# Redesigning an antibody Fv against a Chloroflexota protein

The target was an AMP-activated protein kinase glycogen-binding domain-containing protein from Chloroflexota, possibly just one domain of it. Its site consisted mainly of strands and loops, mixing acidic side chains with aromatic and aliphatic ones. All structures and outcomes described here were computed, and binding was never measured.

Target sequence: MISGTITESDETDEDWKSQTYVVEVREGFQYFFDLTALDGDVVGVWSPDLGDYIIEVSPSVTTRSVPYVFSEGGKQELFIQSPAPHVPSPFTFKIWSPR

Starting Fv: VH: QVQLQHSGGGLEQPGGSLRISCAASGFTSYFTKDSWVRQAPGKGLQWVSTIISYGNGTHYADSVRGRFTVSRDTSKNMVYLQMNSLRVEDTALYYCVKTAFGEEFWGQGTLVTVSS VL: DIQMTQSPATLSVSPGETVTLSCRASQSVGAHVAWYRHKAGQAPMILVSGASTLQSGAPARFSGSGYGTEFTLTITSLQSEDFAVYYCLQTLKGTSTFGQGTKVEVK

Here is the predicted structure of the unmutated complex.
Amino acid sequence: MISGTITESDETDEDWKSQTYVVEVREGFQYFFDLTALDGDVVGVWSPDLGDYIIEVSPSVTTRSVPYVFSEGGKQELFIQSPAPHVPSPFTFKIWSPR
Amino acid sequence: QVQLQHSGGGLEQPGGSLRISCAASGFTSYFTKDSWVRQAPGKGLQWVSTIISYGNGTHYADSVRGRFTVSRDTSKNMVYLQMNSLRVEDTALYYCVKTAFGEEFWGQGTLVTVSS
Amino acid sequence: DIQMTQSPATLSVSPGETVTLSCRASQSVGAHVAWYRHKAGQAPMILVSGASTLQSGAPARFSGSGYGTEFTLTITSLQSEDFAVYYCLQTLKGTSTFGQGTKVEVK
Repeated sequence: MISGTITESDETDEDWKSQTYVVEVREGFQYFFDLTALDGDVVGVWSPDLGDYIIEVSPSVTTRSVPYVFSEGGKQELFIQSPAPHVPSPFTFKIWSPR
Repeated sequence: QVQLQHSGGGLEQPGGSLRISCAASGFTSYFTKDSWVRQAPGKGLQWVSTIISYGNGTHYADSVRGRFTVSRDTSKNMVYLQMNSLRVEDTALYYCVKTAFGEEFWGQGTLVTVSS
Repeated sequence: DIQMTQSPATLSVSPGETVTLSCRASQSVGAHVAWYRHKAGQAPMILVSGASTLQSGAPARFSGSGYGTEFTLTITSLQSEDFAVYYCLQTLKGTSTFGQGTKVEVK
């Protein structure tokens, strides 16, 4: 589990502030992505593997858990992001597999 | 209760232009994915384009690349498809599709007819 | 660029039967496949995403399976509303491709 805050000092891409995380995954395993916006802000996790957001949360849905299976095993980059006007955006993030 | 309302559509000649649009109501997500999917008469579904909130945000099927432009006005909760250099094979029912919070919503479609 | 090939093209079956539909990708797409049911006169309905995740609103009789290039959709105890055209869709890396469809019709 990771706790963090996306801030004005984070990497900017377009109007988004972003932090990069690397996880090691097993090919073909189903994982769960748990994401919580601690202040009810807008936070999402983007994956190059999908080319899209795997999960997002917002003031109307502040915590979610979604299943995901990666197309390849090994190291995967994940980008935890918030729109620039909404930072600071504190969050908790967990990726896990039920076995 | 997300609802998608289509507008635009109609008859155009080959080489012409048309813009179709889709309005969403119910709620707004900053991390939306909006797609256009079409179905020509007697044919199957064909993905046309997608716009997402982040990255190189727009994607197109090869058959429309360079002729169609997808765009979004987030303040109005609108998605647009600008269709230039229309061809007869672009004749289809065009659906807008919105994905938000892991759910997928489809409009009822708008008909675009391209003929001489 | 990724082609999705569905089989069979048409399946004639009776209500209550269990059927399995197949979809093959021209290259690996991992688990990035969705399945749709499209009844005439209605918008398509997503049934399964991520190869095996049943979608909200989809009946429990639908299940999906597969990874890489081979995918299946299984319908147990087929109902009258299940006589329709079914599509698989790859969703890898921001682009998408539908298969050509499998028509499920009453015998």

HC and LC mark the antibody's heavy and light chains, each numbered sequentially. Initially, the HC loops reached across target W16, D52, Y53 and E56, while the LC lay against target L50 and V69. Each variant was compared with the parent sequence, the best design up to that point.

## Variant 1

HC F101→Y + LC H32→V ranked far better and became the parent sequence. In CDR-H3, tyrosine kept the backbone hydrogen bonds to target E56 and R64 and the packing on E56, V57 and S58. It added a hydrogen bond to S58 but packed less on V61 and R64. In CDR-L1, valine gave up histidine's hydrogen bonds to target D49 and Y68, retaining contact with L50. Those bonds seemed dispensable, though neither change could be credited alone.

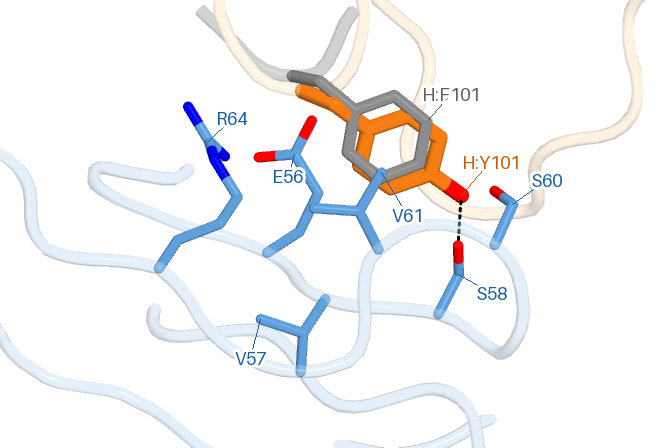
HC F101→Y beside target E56, S58 and R64, with the old side chain gray, the new one orange and target residues blue. Here and below, any dashes link polar atoms that lie close in one sampled model; the text follows the consensus of the predictions, so the two can differ.

## Variant 2

HC Y54→F + HC G102→D ranked worse. Without its hydroxyl, HC residue 54 in CDR-H2 lost its hydrogen bonds to target D13 and Q81 and left W46 and Y53, merely grazing W16. The new CDR-H3 aspartate formed a salt bridge with target R64, but neighboring HC Y101 lost its backbone bond to that residue. The added charge pair apparently could not repay these losses.

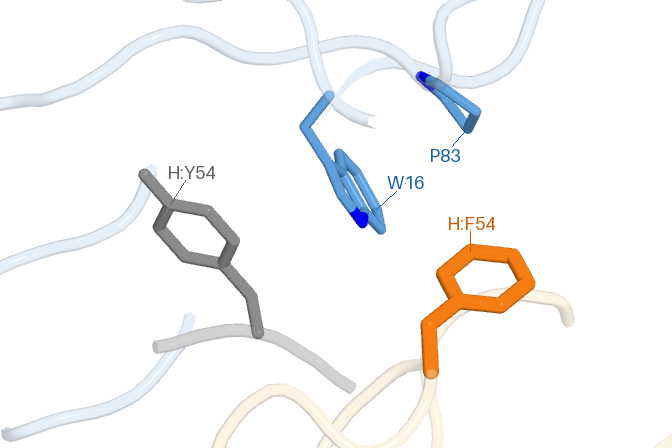
HC Y54→F near target W16 and P83, with the old binder laid onto the new pose.

## Variant 3

HC G55→R + LC S52→G left the ranking about the same. Where glycine had made no steady contact, the CDR-H2 arginine formed a salt bridge with target D13, made a backbone hydrogen bond to E14 and rested on W46 and F79. The CDR-L2 change removed a faint contact with target Q30. Arginine suited this acidic, aromatic patch chemically, yet the extra contacts brought no clear advantage.

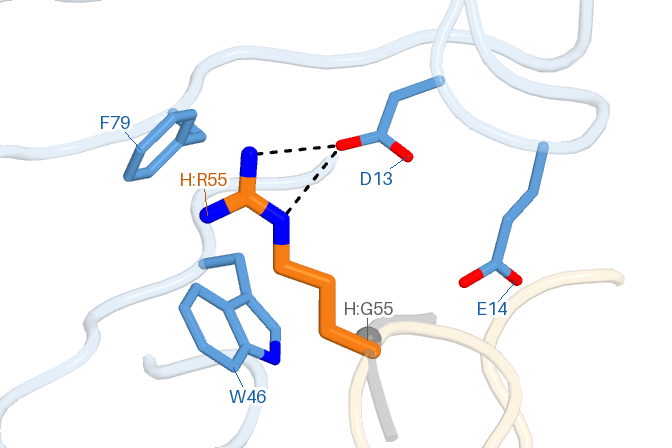
HC G55→R with target D13, E14, W46 and F79.

## Variant 4

HC K33→R + HC G55→R + LC S52→G also ranked level with the parent sequence. The latter two changes behaved as in variant 3, and arginine in CDR-H1 preserved lysine's salt bridge to target D52. Either long, positive side chain therefore appeared able to serve this aspartate.

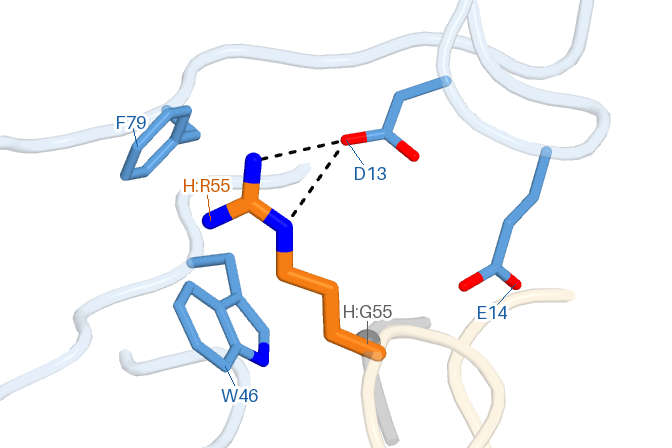
HC G55→R beside target D13, E14, W46 and F79.

## Variant 5

HC Y101→S + LC A31→G + LC V32→I was expected to reduce affinity. Serine kept the backbone bond to target E56 but lost the one to R64, along with tyrosine's packing. In CDR-L1, glycine loosened the contact with target V69, while isoleucine reached D49 and Y68 as well as L50. CDR-L3 also gained backbone bonds, but the surface uncovered by the smaller side chains probably mattered more.

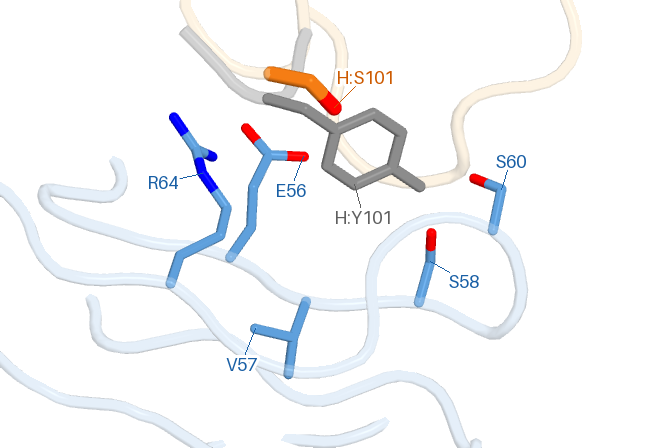
HC Y101→S with target E56, V57, S58 and R64.

## Variant 6

HC K33→Q + HC S53→Y + HC Y54→F + LC V32→Y ranked far lower. The complex could not be placed with confidence, so its contacts could not be read. The changes removed the charge facing target D52 and the hydroxyl facing D13 and Q81, and added bulky rings where smaller residues had met W16 and L50. Any of these might have contributed.

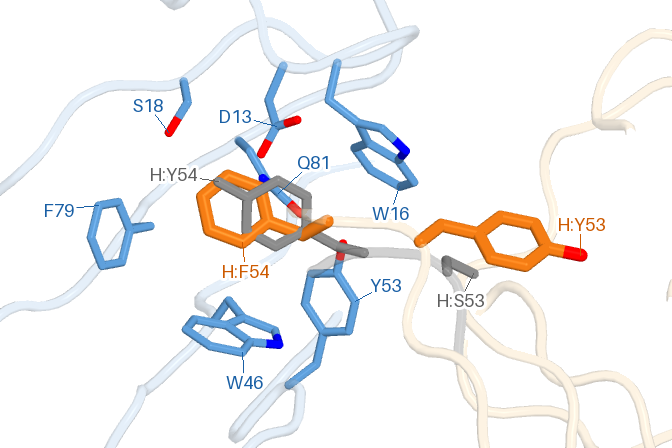
HC Y54→F + HC S53→Y with target D13, W16, W46, Y53 and Q81.

## Variant 7

HC G55→R + LC S52→G + LC T91→S was expected to enhance affinity, and all three changes were carried forward. Arginine again engaged target D13, E14, W46 and F79, and the LC glycine made no steady contact. Only LC T91→S, in CDR-L3, distinguished this design from variant 3, so it appeared to tip the balance. Threonine and serine both just brushed target L50, leaving the gain unexplained by contacts.

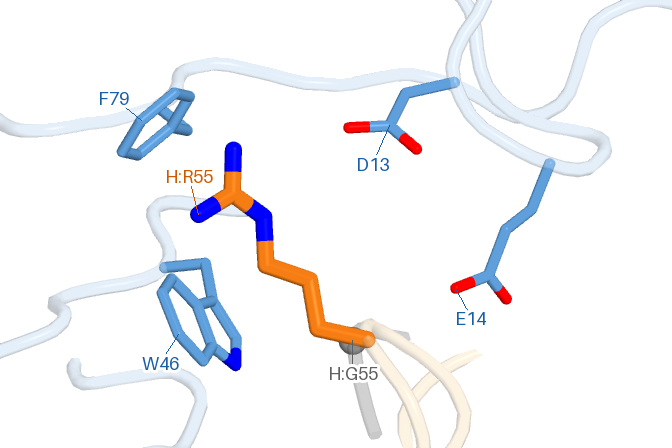
HC G55→R near target D13, E14, W46 and F79.

## Variant 8

With HC R55→K + HC Y101→G + LC G30→A + LC S91→A, the design ranked much worse. Lysine retained the bonds to target D13 and E14, though it no longer reached F79. The LC alanines made modest contacts, with target S71 from position 30 and faintly with L50 from position 91. Glycine at HC 101 kept only the backbone bond to target E56. As in variant 5, stripping this side chain was the likeliest cost.

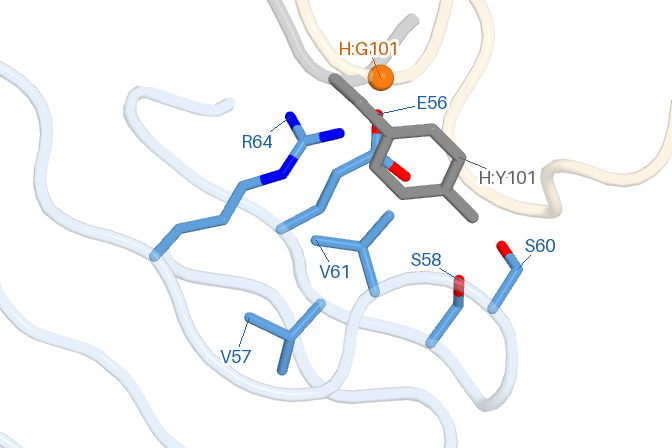
HC Y101→G with target E56, V57, S58, V61 and R64.

## Variant 9

A large reduction in affinity was predicted for HC R55→L + HC Y101→E + LC T53→M. Leucine touched target D13 but could not form a salt bridge. Glutamate replaced all of tyrosine's contacts with a hydrogen bond to target S60, perhaps because its charge was unwelcome near E56. Closer packing of the CDR-L2 methionine on target P67 did not compensate.

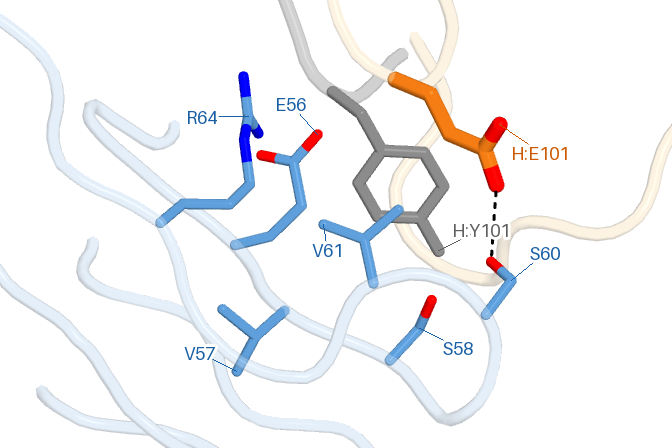
HC Y101→E with target E56, S58, S60 and R64.

## Variant 10

HC K33→R + HC G57→M + HC Y101→L + LC T53→V ranked higher and became the new parent sequence. Leucine preserved the backbone bonds to target E56 and R64 and the packing on E56, V57 and S58, suggesting that HC 101 needed nonpolar bulk more than a ring or hydroxyl. Valine settled against target P67, arginine maintained the D52 salt bridge, and the CDR-H2 methionine made no steady contact.

Meanwhile, HC Y54 lost its hydrogen bond to target Q81, and HC R55 left W46 and exchanged its backbone bond to E14 for packing. The gain could not be assigned to any single change.

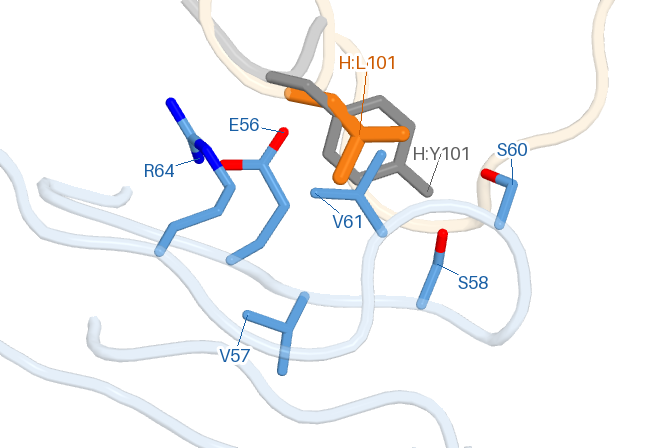
HC Y101→L with target E56, V57, S58 and R64.

## Variant 11

HC F31→L + HC L101→N + LC K93→T ranked far worse. In CDR-H1, leucine covered less of the target than phenylalanine, losing V43 and G44. Asparagine hydrogen-bonded to target S58 but lacked leucine's packing and backbone bond to R64. In CDR-L3, threonine lost the bonds to the target backbone at P48 and L50. Although similar to leucine in size, polar asparagine seemed a poor substitute, but the damage may have been shared.

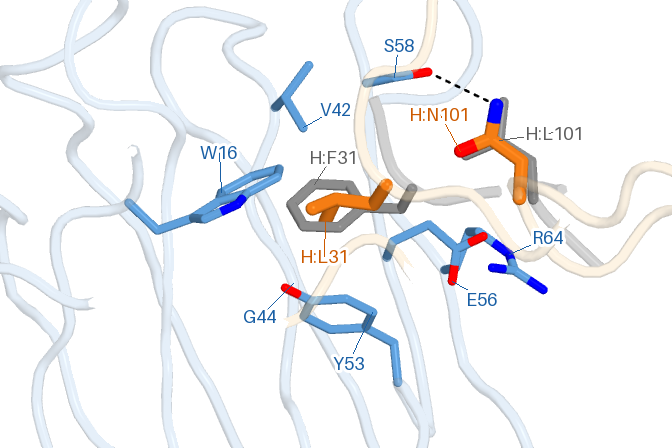
HC F31→L + HC L101→N with target W16, V42, Y53, E56 and S58.

## Variant 12

No clear change in affinity was expected from HC S53→G + LC V53→S, and the parent sequence was retained. The HC residue traded a light touch on target W16 for one on Y53, while the LC serine loosened its hold on P67. Nearby, HC Y54 moved from target W46 and Y53 onto W16, and HC S29 bonded to E56. These losses and gains may have balanced.

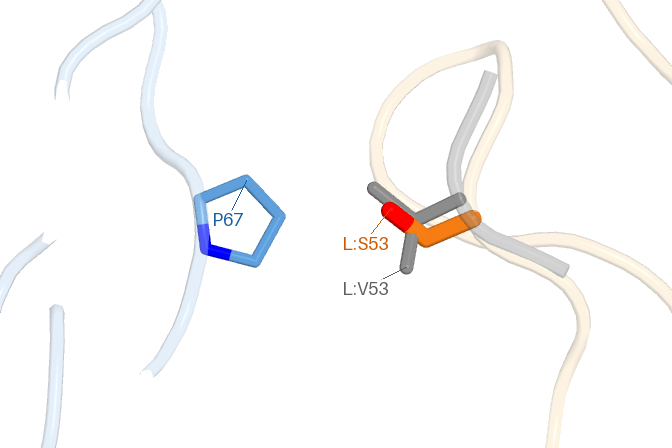
LC V53→S beside target P67.

## Variant 13

HC R33→Y + HC S53→T + LC G94→N ranked much lower. No reliable binding geometry emerged. Tyrosine removed the positive partner of target D52, while the other changes enlarged small residues bordering W16 and L50. Like variant 6, this design had both neutralized HC 33 and enlarged HC 53, so the two effects could not be separated.

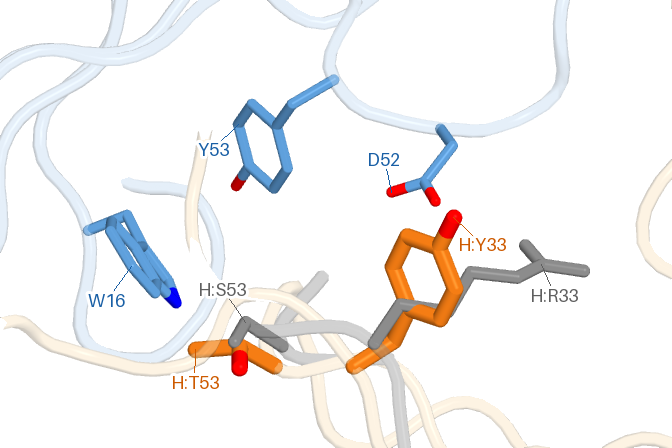
HC R33→Y + HC S53→T near target W16, D52 and Y53, with the variant laid onto the earlier design's pose.

## Variant 14

HC F31→A + LC G30→A + LC A31→Y was expected to reduce affinity sharply. Phenylalanine had spanned target W16, V42, V43, G44, Y53 and E56, whereas alanine only skimmed W16. LC A30 made no steady contact, and LC Y31 lay on target P67 instead of V69. The antibody shifted, breaking hydrogen bonds from HC Y30 to target H86 and from HC Y54 to D13. The phenyl ring may have helped fix its orientation.

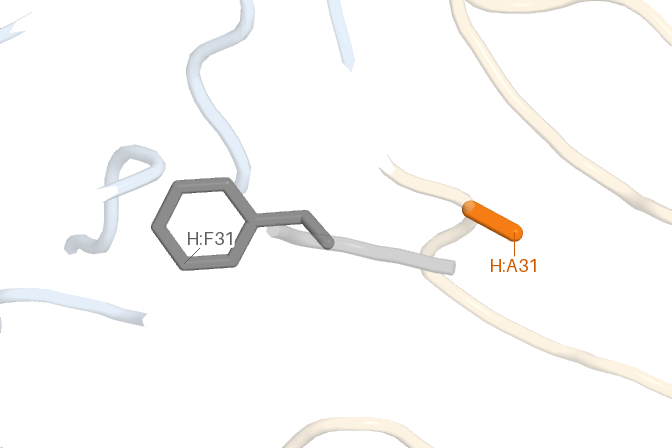
HC F31→A, with the old binder laid onto the new pose and no target residue close enough to draw.

## Variant 15

HC F31→Q + HC Y54→W + LC G30→D + LC A31→R ranked far lower than the parent sequence. Glutamine, like alanine, hardly reached target W16. Tryptophan packed on target W46, Y53, F79 and Q81 but lost the hydrogen bond to D13, and the charged CDR-L1 residues made only glancing contacts. The antibody moved again, consistent with a need for a large hydrophobic group at HC 31.

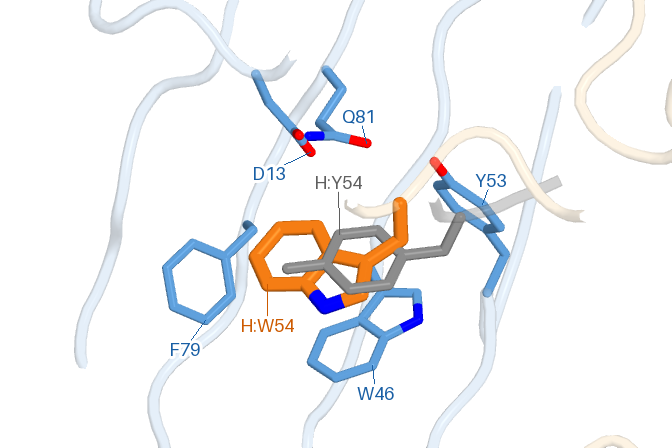
HC Y54→W with target D13, W46, Y53, F79 and Q81.

## Variant 16

For HC I52→P + LC L92→T, the ranking was much worse. Proline in CDR-H2 lost isoleucine's contact with target D52, and threonine in CDR-L3 only brushed S71, where leucine had packed. Farther away, HC L101 lost its packing on target V57 and its backbone bond to R64. Proline restricts backbone geometry and may have distorted its loop, although it was not tested alone.

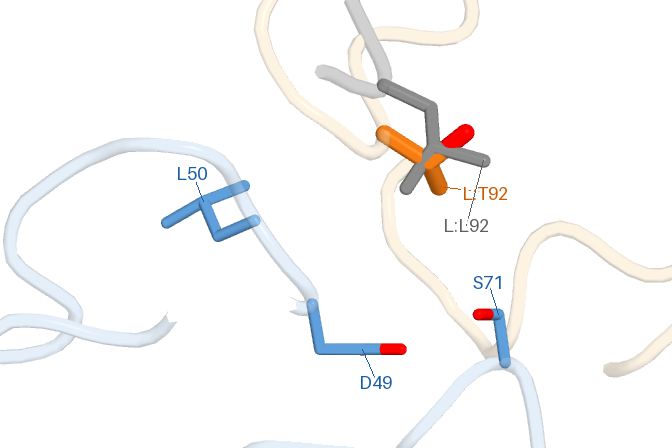
LC L92→T with target D49, L50 and S71.

## Variant 17

HC Y30→F + HC R33→H + LC G30→V ranked far worse. Lacking the hydroxyl that had bonded to target H86, the CDR-H1 ring left H86 and P83 for W16 and E56, while staying on V42. Histidine, usually neutral, offered target D52 a hydrogen bond in place of a salt bridge. Valine packed on target V69 and S71, but framework residue LC Y67 lost its bonds to the backbone of F70 and S71. The added packing probably could not replace these polar interactions.

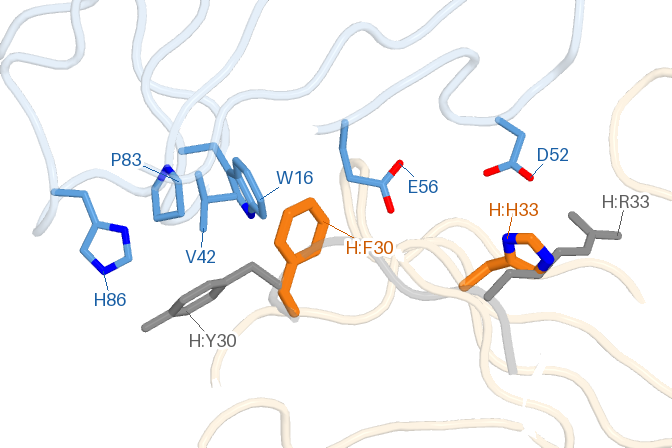
HC Y30→F + HC R33→H with target W16, V42, D52, P83 and H86.

## What the predictions favored at this site

Variant 10 was the best design overall. It ranked far better than the starting Fv and had a confidently predicted interface. It carried HC K33→R + HC G55→R + HC G57→M + HC F101→L, together with LC H32→V + LC S52→G + LC T53→V + LC T91→S.

Final Fv: VH: QVQLQHSGGGLEQPGGSLRISCAASGFTSYFTRDSWVRQAPGKGLQWVSTIISYRNMTHYADSVRGRFTVSRDTSKNMVYLQMNSLRVEDTALYYCVKTALGEEFWGQGTLVTVSS VL: DIQMTQSPATLSVSPGETVTLSCRASQSVGAVVAWYRHKAGQAPMILVSGAGVLQSGAPARFSGSGYGTEFTLTITSLQSEDFAVYYCLQSLKGTSTFGQGTKVEVK

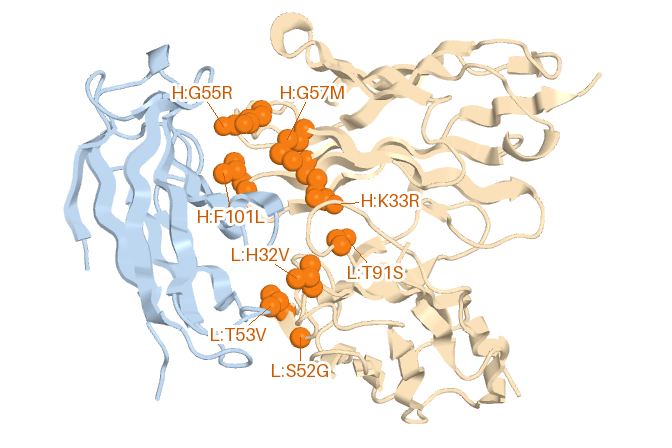
The final complex, with the target pale blue, the binder pale orange and side chains that differ from the start shown as orange spheres.

Because the changes came in groups, most preferences were inferred from recurring patterns. The predictions favored phenylalanine at HC 31 across target W16, V42 and Y53, and leucine or tyrosine at HC 101 along target E56 to S58, with backbone bonds to E56 and R64. They favored tyrosines at HC 30 and HC 54, whose hydroxyls could reach target H86 and D13, and arginine or lysine at HC 33 opposite D52. Arginine at HC 55 paired with target D13, though it showed no benefit until LC S91 accompanied it.

On the LC, the favored arrangement placed compact nonpolar residues at 31, 32 and 53 against target V69, L50 and P67, with LC Y67 and LC K93 bonding to the target backbone and LC L92 resting on S71. The predictions argued against shrinking HC 31, placing glycine or small polar or acidic residues at HC 101, neutralizing HC 33, removing either HC tyrosine hydroxyl, and introducing proline at HC 52.